An arginine at the end of a helix stands out on this surface of the target, a GNAT-family acetyltransferase from Hyphomicrobiales. Its long side chain offers a binder both a positive charge and a greasy stem to lean on.

Target sequence: MSADITIRKAEADHAREVEACARAAYEKFVPLIGREPAPMVADFARQIARGIVEIAVDPAGRVAGFMVRYPRGAHLHIENLAIHPAFQGQGLGTRLLRRAEDTARELGLTTLELYTNAKMSEALAFYPARGFVEIDRRWEAGFDRVYFRKDLPDRTS

Starting binder, a 67-residue minibinder: MIEEEIKKELEKLIEEYGIDEEDYYPFLMFLKKKGVSAERIVLFGKFLYENKEEVKKNPELLFKFVE

Predicted structure:
């Protein structure tokens, strides 16, 4: 089902579709949070220009999902992972996450980290199922944030 | 010659991209492409993360990592 979808670096001409994907994926959380979540309204054109965005694209060229990730100290930080609702249930989130693991290894980083709003219940199930462990919960900026970490195994040992 | 290329790219980082976490990724990928070890790339990223305020005041601190 997702076999025809490819994962690649986003280019400048993908910015509008990444934005549309983010809006479609996050819109359901606006009533729960009381505002547009930061990952919904990020400056995607700037992030794409910095090379920190990968996209999942179908054969028709539609953006089915994307990830924003970059080094932060000794770990790779996952800032944003979103799958368009029309493409959910096909393992695309897992595929994007595996690309992030490859990126971390290429840069010599051994840990992935992220946080998410506790009201994003799908994320709270998604990351533990993929080997992340909860390392903290903090009340920050009016939100209950859940912090996740995954240590990457040494593939040469 | 490679040292000169890295020095020019570092100037570009300081003046065009910026030194925030979201901004310096292209410089790290440039270093990787030039064969800089993963260990040195990690050290550079950690230095920036840990010393961002000092580097903003004195960007010359970054040049010690391209010697």

All structures and binding outcomes described here were computed, so however reasonable they look, none is a measurement.

That arginine, Arg50, met the starting binder's Tyr17, Asp23 and Pro26. The binder's second helix also paired Glu22 and Asp23 with target Arg46, and Glu21 with target Arg72. Farther along, it laid Tyr25 and Leu28 against target Pro71 and Lys32 against target Glu106. The third helix reached target Gly108 through Val42, and target Gly73 through Lys46 and Tyr49. Each trial changed the binder and was compared with the best version so far, the working design.

Trial 1 combined I41L and F44M and ranked far lower, with no dependable binding pose. Neither Ile41 nor Phe44, both in the binder's third helix, had kept steady contact with the target. Altered packing within the binder is conceivable, but the contacts do not explain the drop.

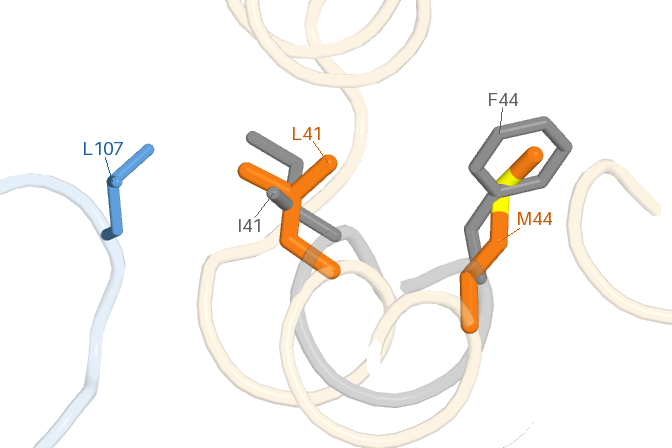
I41L and F44M near target Leu107, with old side chains in gray, new ones in orange and target residues in blue. Each close-up shows one of several predicted models, with close polar atoms joined by dashes; the discussion ignores those that don't recur across predictions.

With E22F and D23F, trial 2 ranked far lower and could not be placed reliably on the target. The binder's Glu22 had formed a salt bridge with target Arg46, and Asp23 with both Arg46 and Arg50. Phenylalanine is bulky and uncharged, so the changes probably deprived those arginines of their partners.

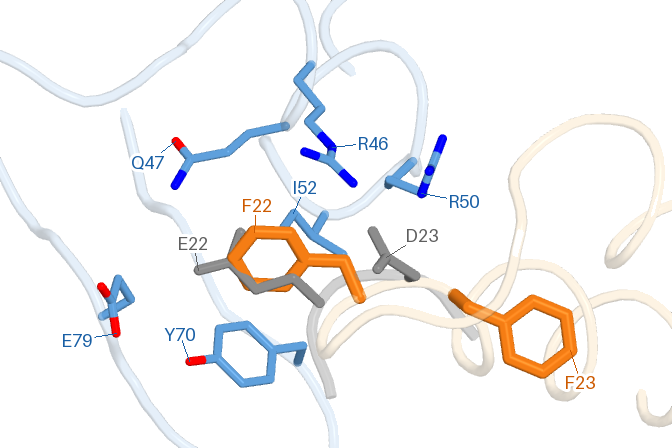
E22F and D23F with target Arg46, Arg50, Ile52 and Tyr70.

Trial 3 brought Y17F, E22F and A38L, and it ranked far lower. No trustworthy complex emerged. Binder Tyr17 had rested against target Arg50, sharing a hydrogen bond that involved the backbone, while Ala38 only grazed target Leu107 and Gly108. Losing the charge of Glu22 was again a suspect, though the missing hydroxyl at 17 or added bulk at 38 could have contributed.

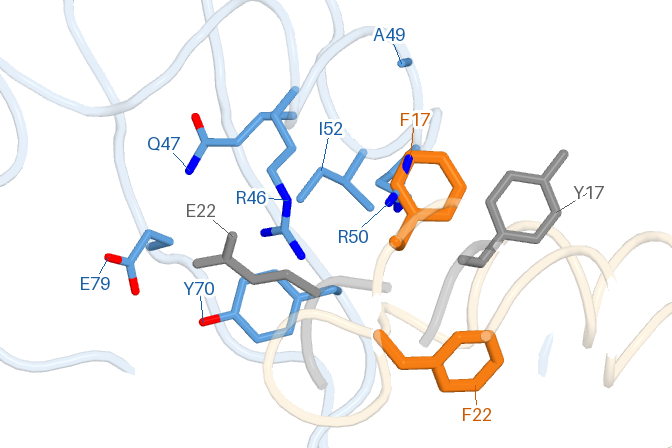
E22F and Y17F, laid onto the earlier pose, with target Arg46, Arg50 and Tyr70.

E21L, Y25H and V42I together ranked far lower in trial 4, leaving the pose uncertain. Leucine could not reproduce the salt bridge from binder Glu21 to target Arg72. Histidine offered a smaller, more polar ring where Tyr25 had covered target Gly51, Ile52 and Pro71, and isoleucine added bulk against target Gly108. Any of these might have spoiled the fit.

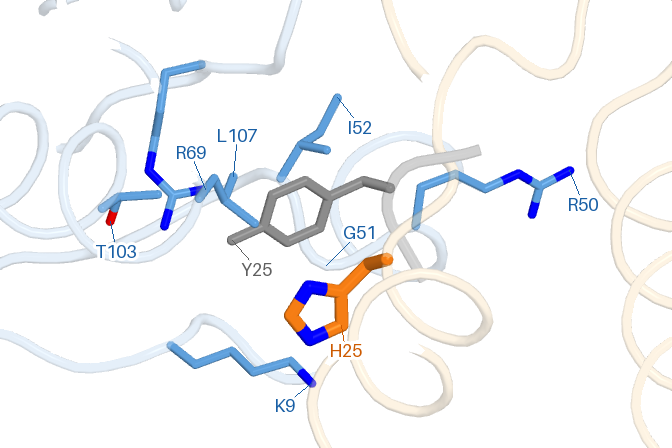
Y25H, laid onto the earlier pose, with target Gly51, Ile52 and Leu107.

Trial 5 paired V42A with V66I and ranked higher. Like valine, the binder's Ala42 lay against target Gly108, but it added a backbone-to-backbone hydrogen bond with target Leu107. Binder Tyr25 now reached Leu107 too, and Tyr24 settled against target Pro71 and hydrogen-bonded to its backbone, while Lys46 lost its hold on target Gly73.

A smaller side chain plausibly let the third helix approach the target's loop more closely. Ile66, in the fourth helix, had no lasting target contact, but its share cannot be separated out. Both changes entered the working design.

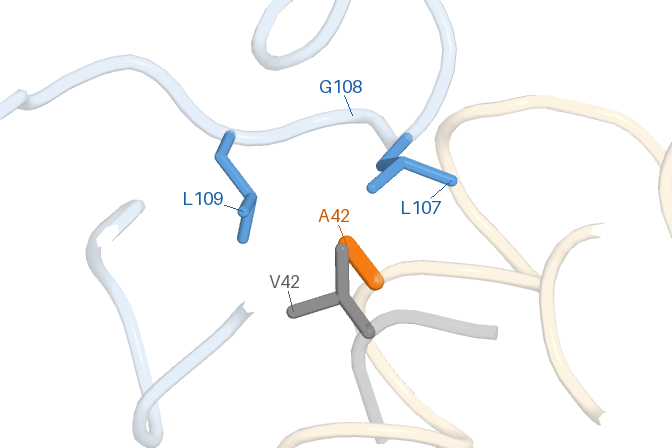
V42A with target Leu107, Gly108 and Leu109.

In trial 6, E3S and Y24Q ranked far lower, and the binder found no convincing position. Glu3, in its first helix, had no regular target partner, whereas Tyr24 had the new ring contact and hydrogen bond with target Pro71. The paired result could not show whether those contacts were needed.

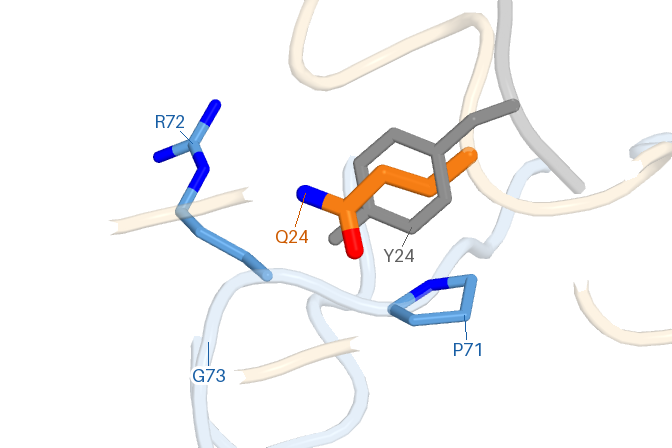
Y24Q with target Pro71, Arg72 and Gly73.

Trial 7, carrying E21S, P26R and I41L, ranked far lower without a settled pose. Serine removed the binder's negative charge beside target Arg72. Arginine replaced the compact Pro26 that lay against target Arg50, where another positive charge would be expected to repel. Leucine also reshaped position 41, which by now touched target Leu107.

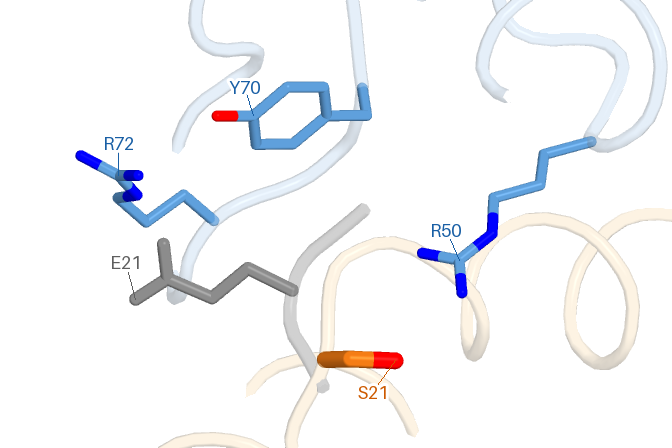
E21S with target Arg50, Tyr70 and Arg72.

The changes in trial 8 were E22F and M29K, and the variant ranked far lower. Its placement was unreliable. Binder Met29 had only brushed target Leu107, a poor neighbor for a charged lysine. Phenylalanine at 22 would have relieved the like-charge proximity to target Glu79, but at the cost of the salt bridge to Arg46. Its repeated failures suggested a preference for the acid, although it was never tried alone.

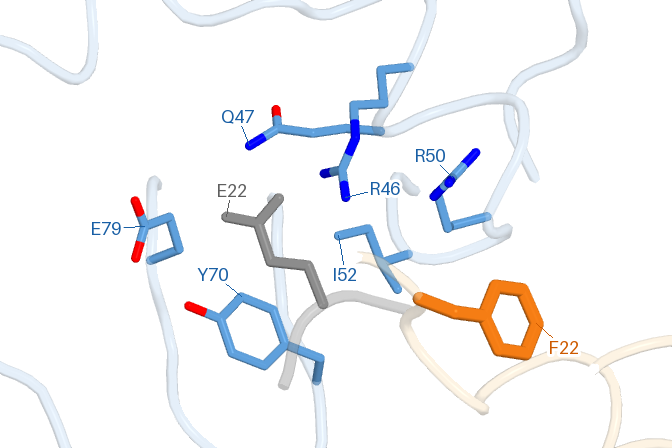
E22F, laid onto the earlier pose, with target Arg46, Ile52, Tyr70 and Glu79.

D23I, Y24E and A42R made up trial 9, which ranked far lower and gave no credible complex. Isoleucine could not continue binder Asp23's pairing with target Arg46 and Arg50, and glutamate replaced the ring beside target Pro71. Arginine at 42 may also have crowded the close approach to target Leu107 and Gly108.

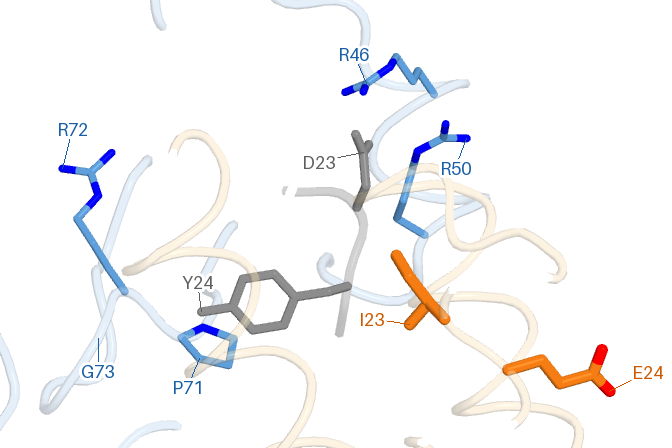
Y24E and D23I, laid onto the earlier pose, with target Arg46, Arg50 and Pro71.

For trial 10, Y17W joined K32P, and the design ranked far lower, its pose unresolved. Tryptophan put a larger ring where binder Tyr17 had met target Arg50. Proline removed the long side chain touching target Glu106 and, lacking a backbone NH, may have distorted the binder's second helix.

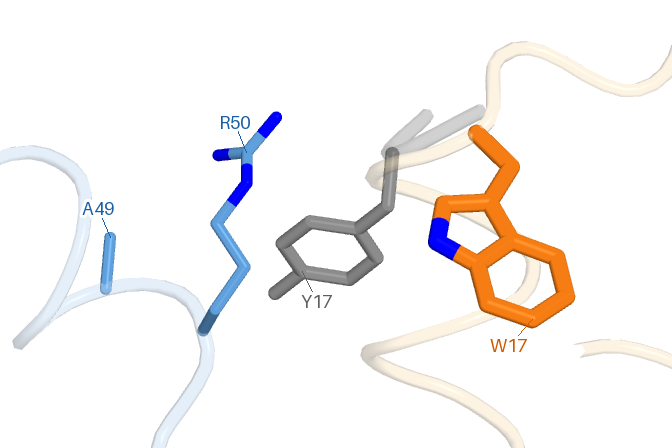
Y17W, laid onto the earlier pose, with target Ala49 and Arg50.

Trial 11 introduced I2T, K32R and I41V and ranked higher. Where binder Lys32 had simply leaned on target Glu106, Arg32 hydrogen-bonded to that residue's backbone, a role suited to arginine's long reach and several donors. Val41 preserved the contact with target Leu107, and Thr2, like the isoleucine before it, had no steady partner on the target.

Binder Met29 also closed onto target Glu106 and Leu107, while the hydrogen bonds from Tyr17 to target Arg50 and from Ala42 to target Leu107 disappeared. A better fit around Glu106 may have outweighed those losses. All three changes were carried forward.

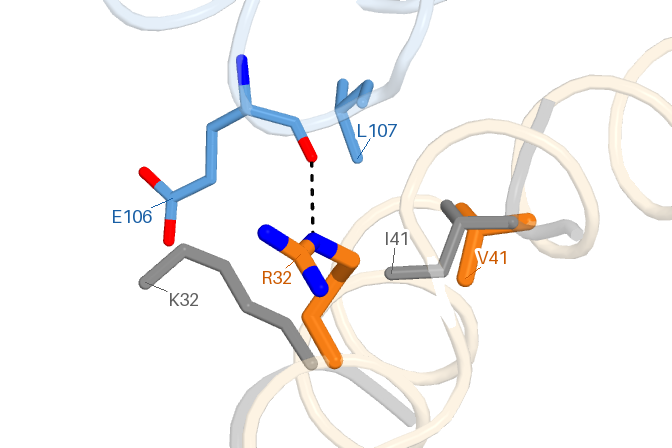
K32R and I41V with target Glu106 and Leu107.

Trial 12 tested D20E with L43E and ranked lower. Neither the binder's loop position 20 nor third-helix position 43 held the target before or after, yet the interface shifted. Binder Glu22 switched from target Arg46 to Arg50, Asp23 also let go of Arg46, and Tyr24 lost its hydrogen bond to target Pro71. The changes seem to have acted indirectly, perhaps by disturbing how the binder presented its acids.

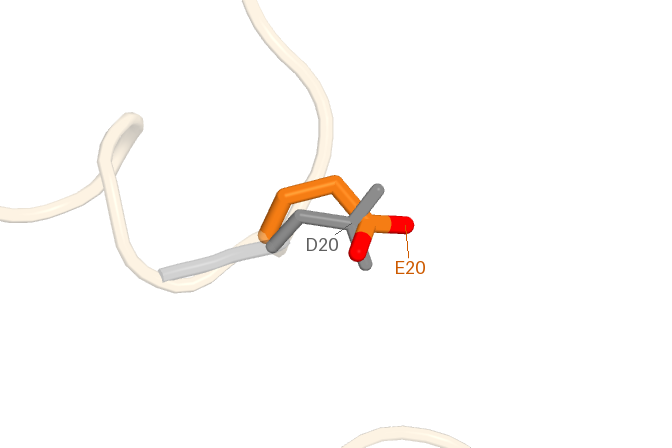
D20E, with no target residue near enough to be drawn.

Y25K and L28H, in trial 13, ranked far lower, and no firm pose was found. Binder Tyr25 had spanned target Gly51, Ile52, Pro71, Thr103 and Leu107, with Leu28 also resting on Pro71. This largely nonpolar patch probably suited a broad ring and a hydrocarbon side chain better than charged lysine and polar histidine.

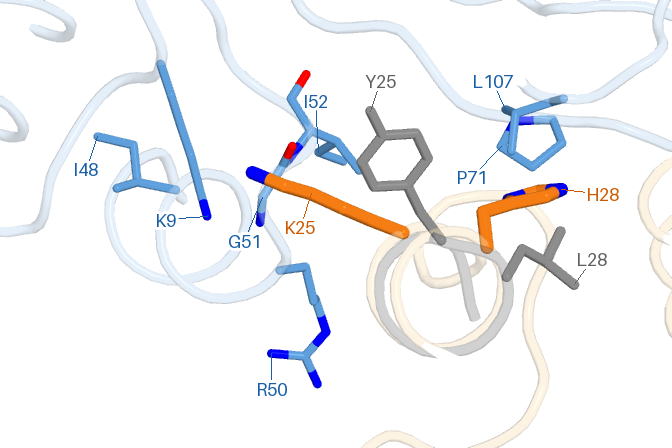
Y25K and L28H, laid onto the earlier pose, with target Gly51, Ile52, Pro71 and Leu107.

Trial 14 restored two starting residues through R32K and A42V, and ranked far lower with an uncertain placement. It gave up the arginine that hydrogen-bonded to target Glu106 and returned a branched side chain to the spot against target Gly108. That supported Arg32 and Ala42 as a pair, though the contacts leave the size of the drop unexplained, since the starting binder had accommodated both lysine and valine.

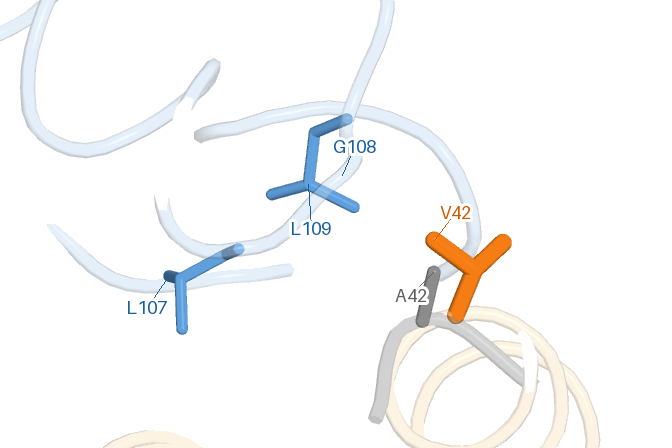
A42V with target Leu107, Gly108 and Leu109.

When trial 15 applied P26E and L28V, the result ranked far lower and lacked a reliable pose. Glutamate near target Arg50 might sound attractive, but it replaced the rigid binder proline that had nestled there and may have helped shape the helix. The shorter valine may also have fallen short of target Pro71.

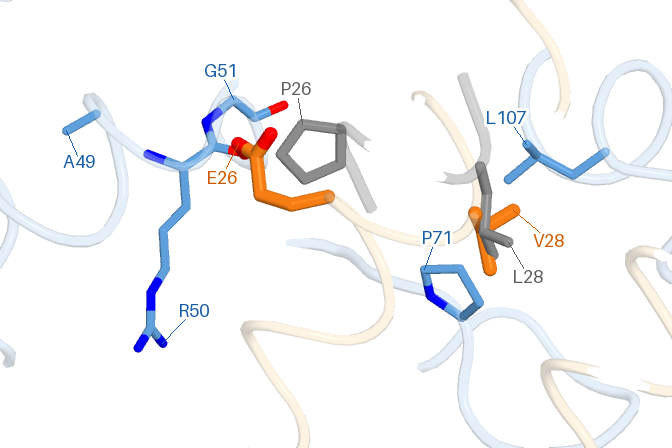
L28V and P26E with target Arg50 and Pro71.

Trial 16 consisted of D23P and Y49R. It ranked far lower, and its position on the target was doubtful. Proline removed the binder acid shared by target Arg46 and Arg50. Arginine replaced the ring lying along target Arg72 and Gly73, putting like charges together. Both changes would be expected to sit badly with this basic surface.

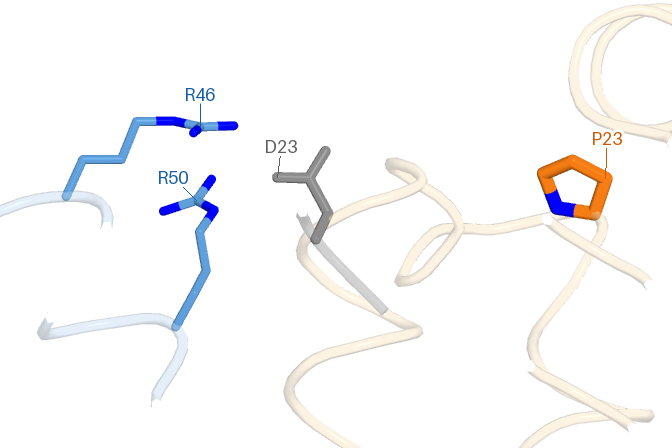
D23P, laid onto the earlier pose, with target Arg46 and Arg50.

Y24Q and F44M ranked higher in trial 17, and both joined the working design. Binder Gln24 only skimmed target Pro71, giving up tyrosine's hydrogen bond, and Tyr25 also drew away from Pro71. Met44 stayed without a steady target contact, while Tyr17 regained its hydrogen bond with target Arg50.

These contacts do not readily explain the gain. Each change had earlier been part of a failed pair, so its effect apparently depended on the surrounding sequence, and Tyr24 was evidently dispensable here.

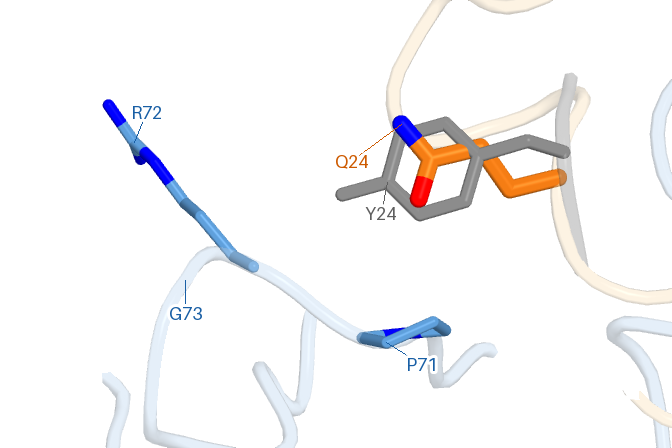
Y24Q with target Pro71, Arg72 and Gly73.

Trial 18 combined E3S with E21D and ranked higher. By this stage, binder Glu21 still touched target Tyr70 and Arg72 but no longer formed the salt bridge. Asp21 kept those contacts and restored the bridge to Arg72, perhaps because its shorter side chain placed the charge better. Ser3 had no steady target contact, though an indirect contribution remains possible. Both changes were kept.

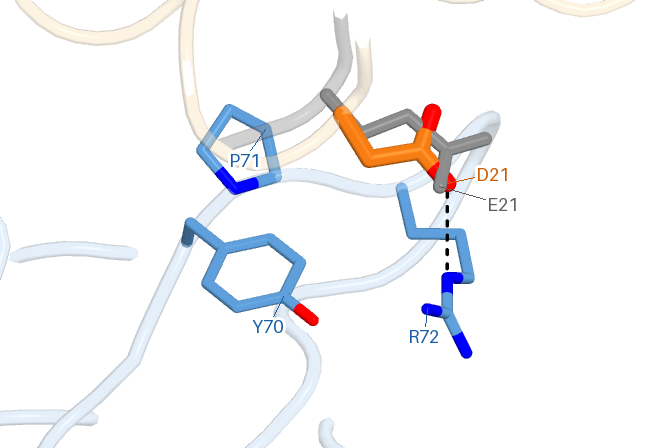
E21D with target Tyr70, Pro71 and Arg72.

With D21P, Y25S and K46R, trial 19 ranked far lower and yielded no dependable pose. Proline removed the acid facing target Arg72, and serine was probably too small to cover target Gly51, Ile52 and Leu107 as tyrosine had. Binder Lys46 had scarcely reached target Gly73, making its conservative replacement a less likely culprit.

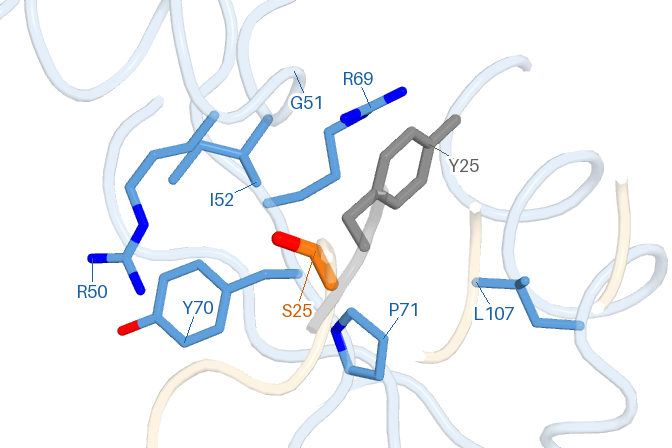
Y25S with target Gly51, Ile52 and Leu107.

The best design overall came from trial 18 and carried I2T, E3S, E21D, Y24Q, K32R, I41V, V42A, F44M and V66I. It ranked far higher than the start, with a confidently predicted interface.

Final binder: MTSEEIKKELEKLIEEYGIDDEDQYPFLMFLRKKGVSAERVALMGKFLYENKEEVKKNPELLFKFIE

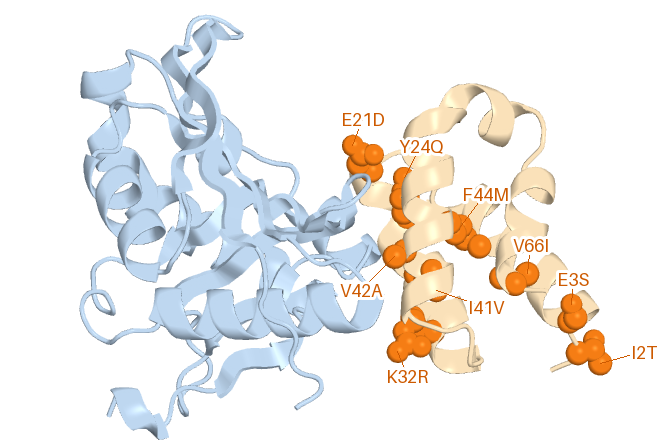
The whole final complex, with the target in pale blue, the binder in pale orange and side chains that differ from the start as orange spheres.

For this target, the predictions favor a run of acids at binder positions 21 to 23: aspartate facing target Arg72, glutamate facing Arg46, and aspartate between Arg46 and Arg50. They favor Tyr17 and Pro26 against target Arg50, and Tyr49 along target Arg72 and Gly73. The nonpolar patch appears to want a broad ring at binder position 25 over target Gly51, Ile52 and Leu107, with Leu28 on target Pro71 and Met29 on target Glu106 and Leu107. Beside it, the preferred design used arginine at 32 to reach the backbone of target Glu106 and a small alanine at 42 against target Gly108.

The predictions argue against neutralizing the acids, adding positive charge beside the target's arginines, shrinking or charging the nonpolar contacts, enlarging position 42 and introducing prolines into the second helix. Because changes always came in groups, these preferences are inferences, and even positions away from the interface deserve checking in the sequence where they will be used.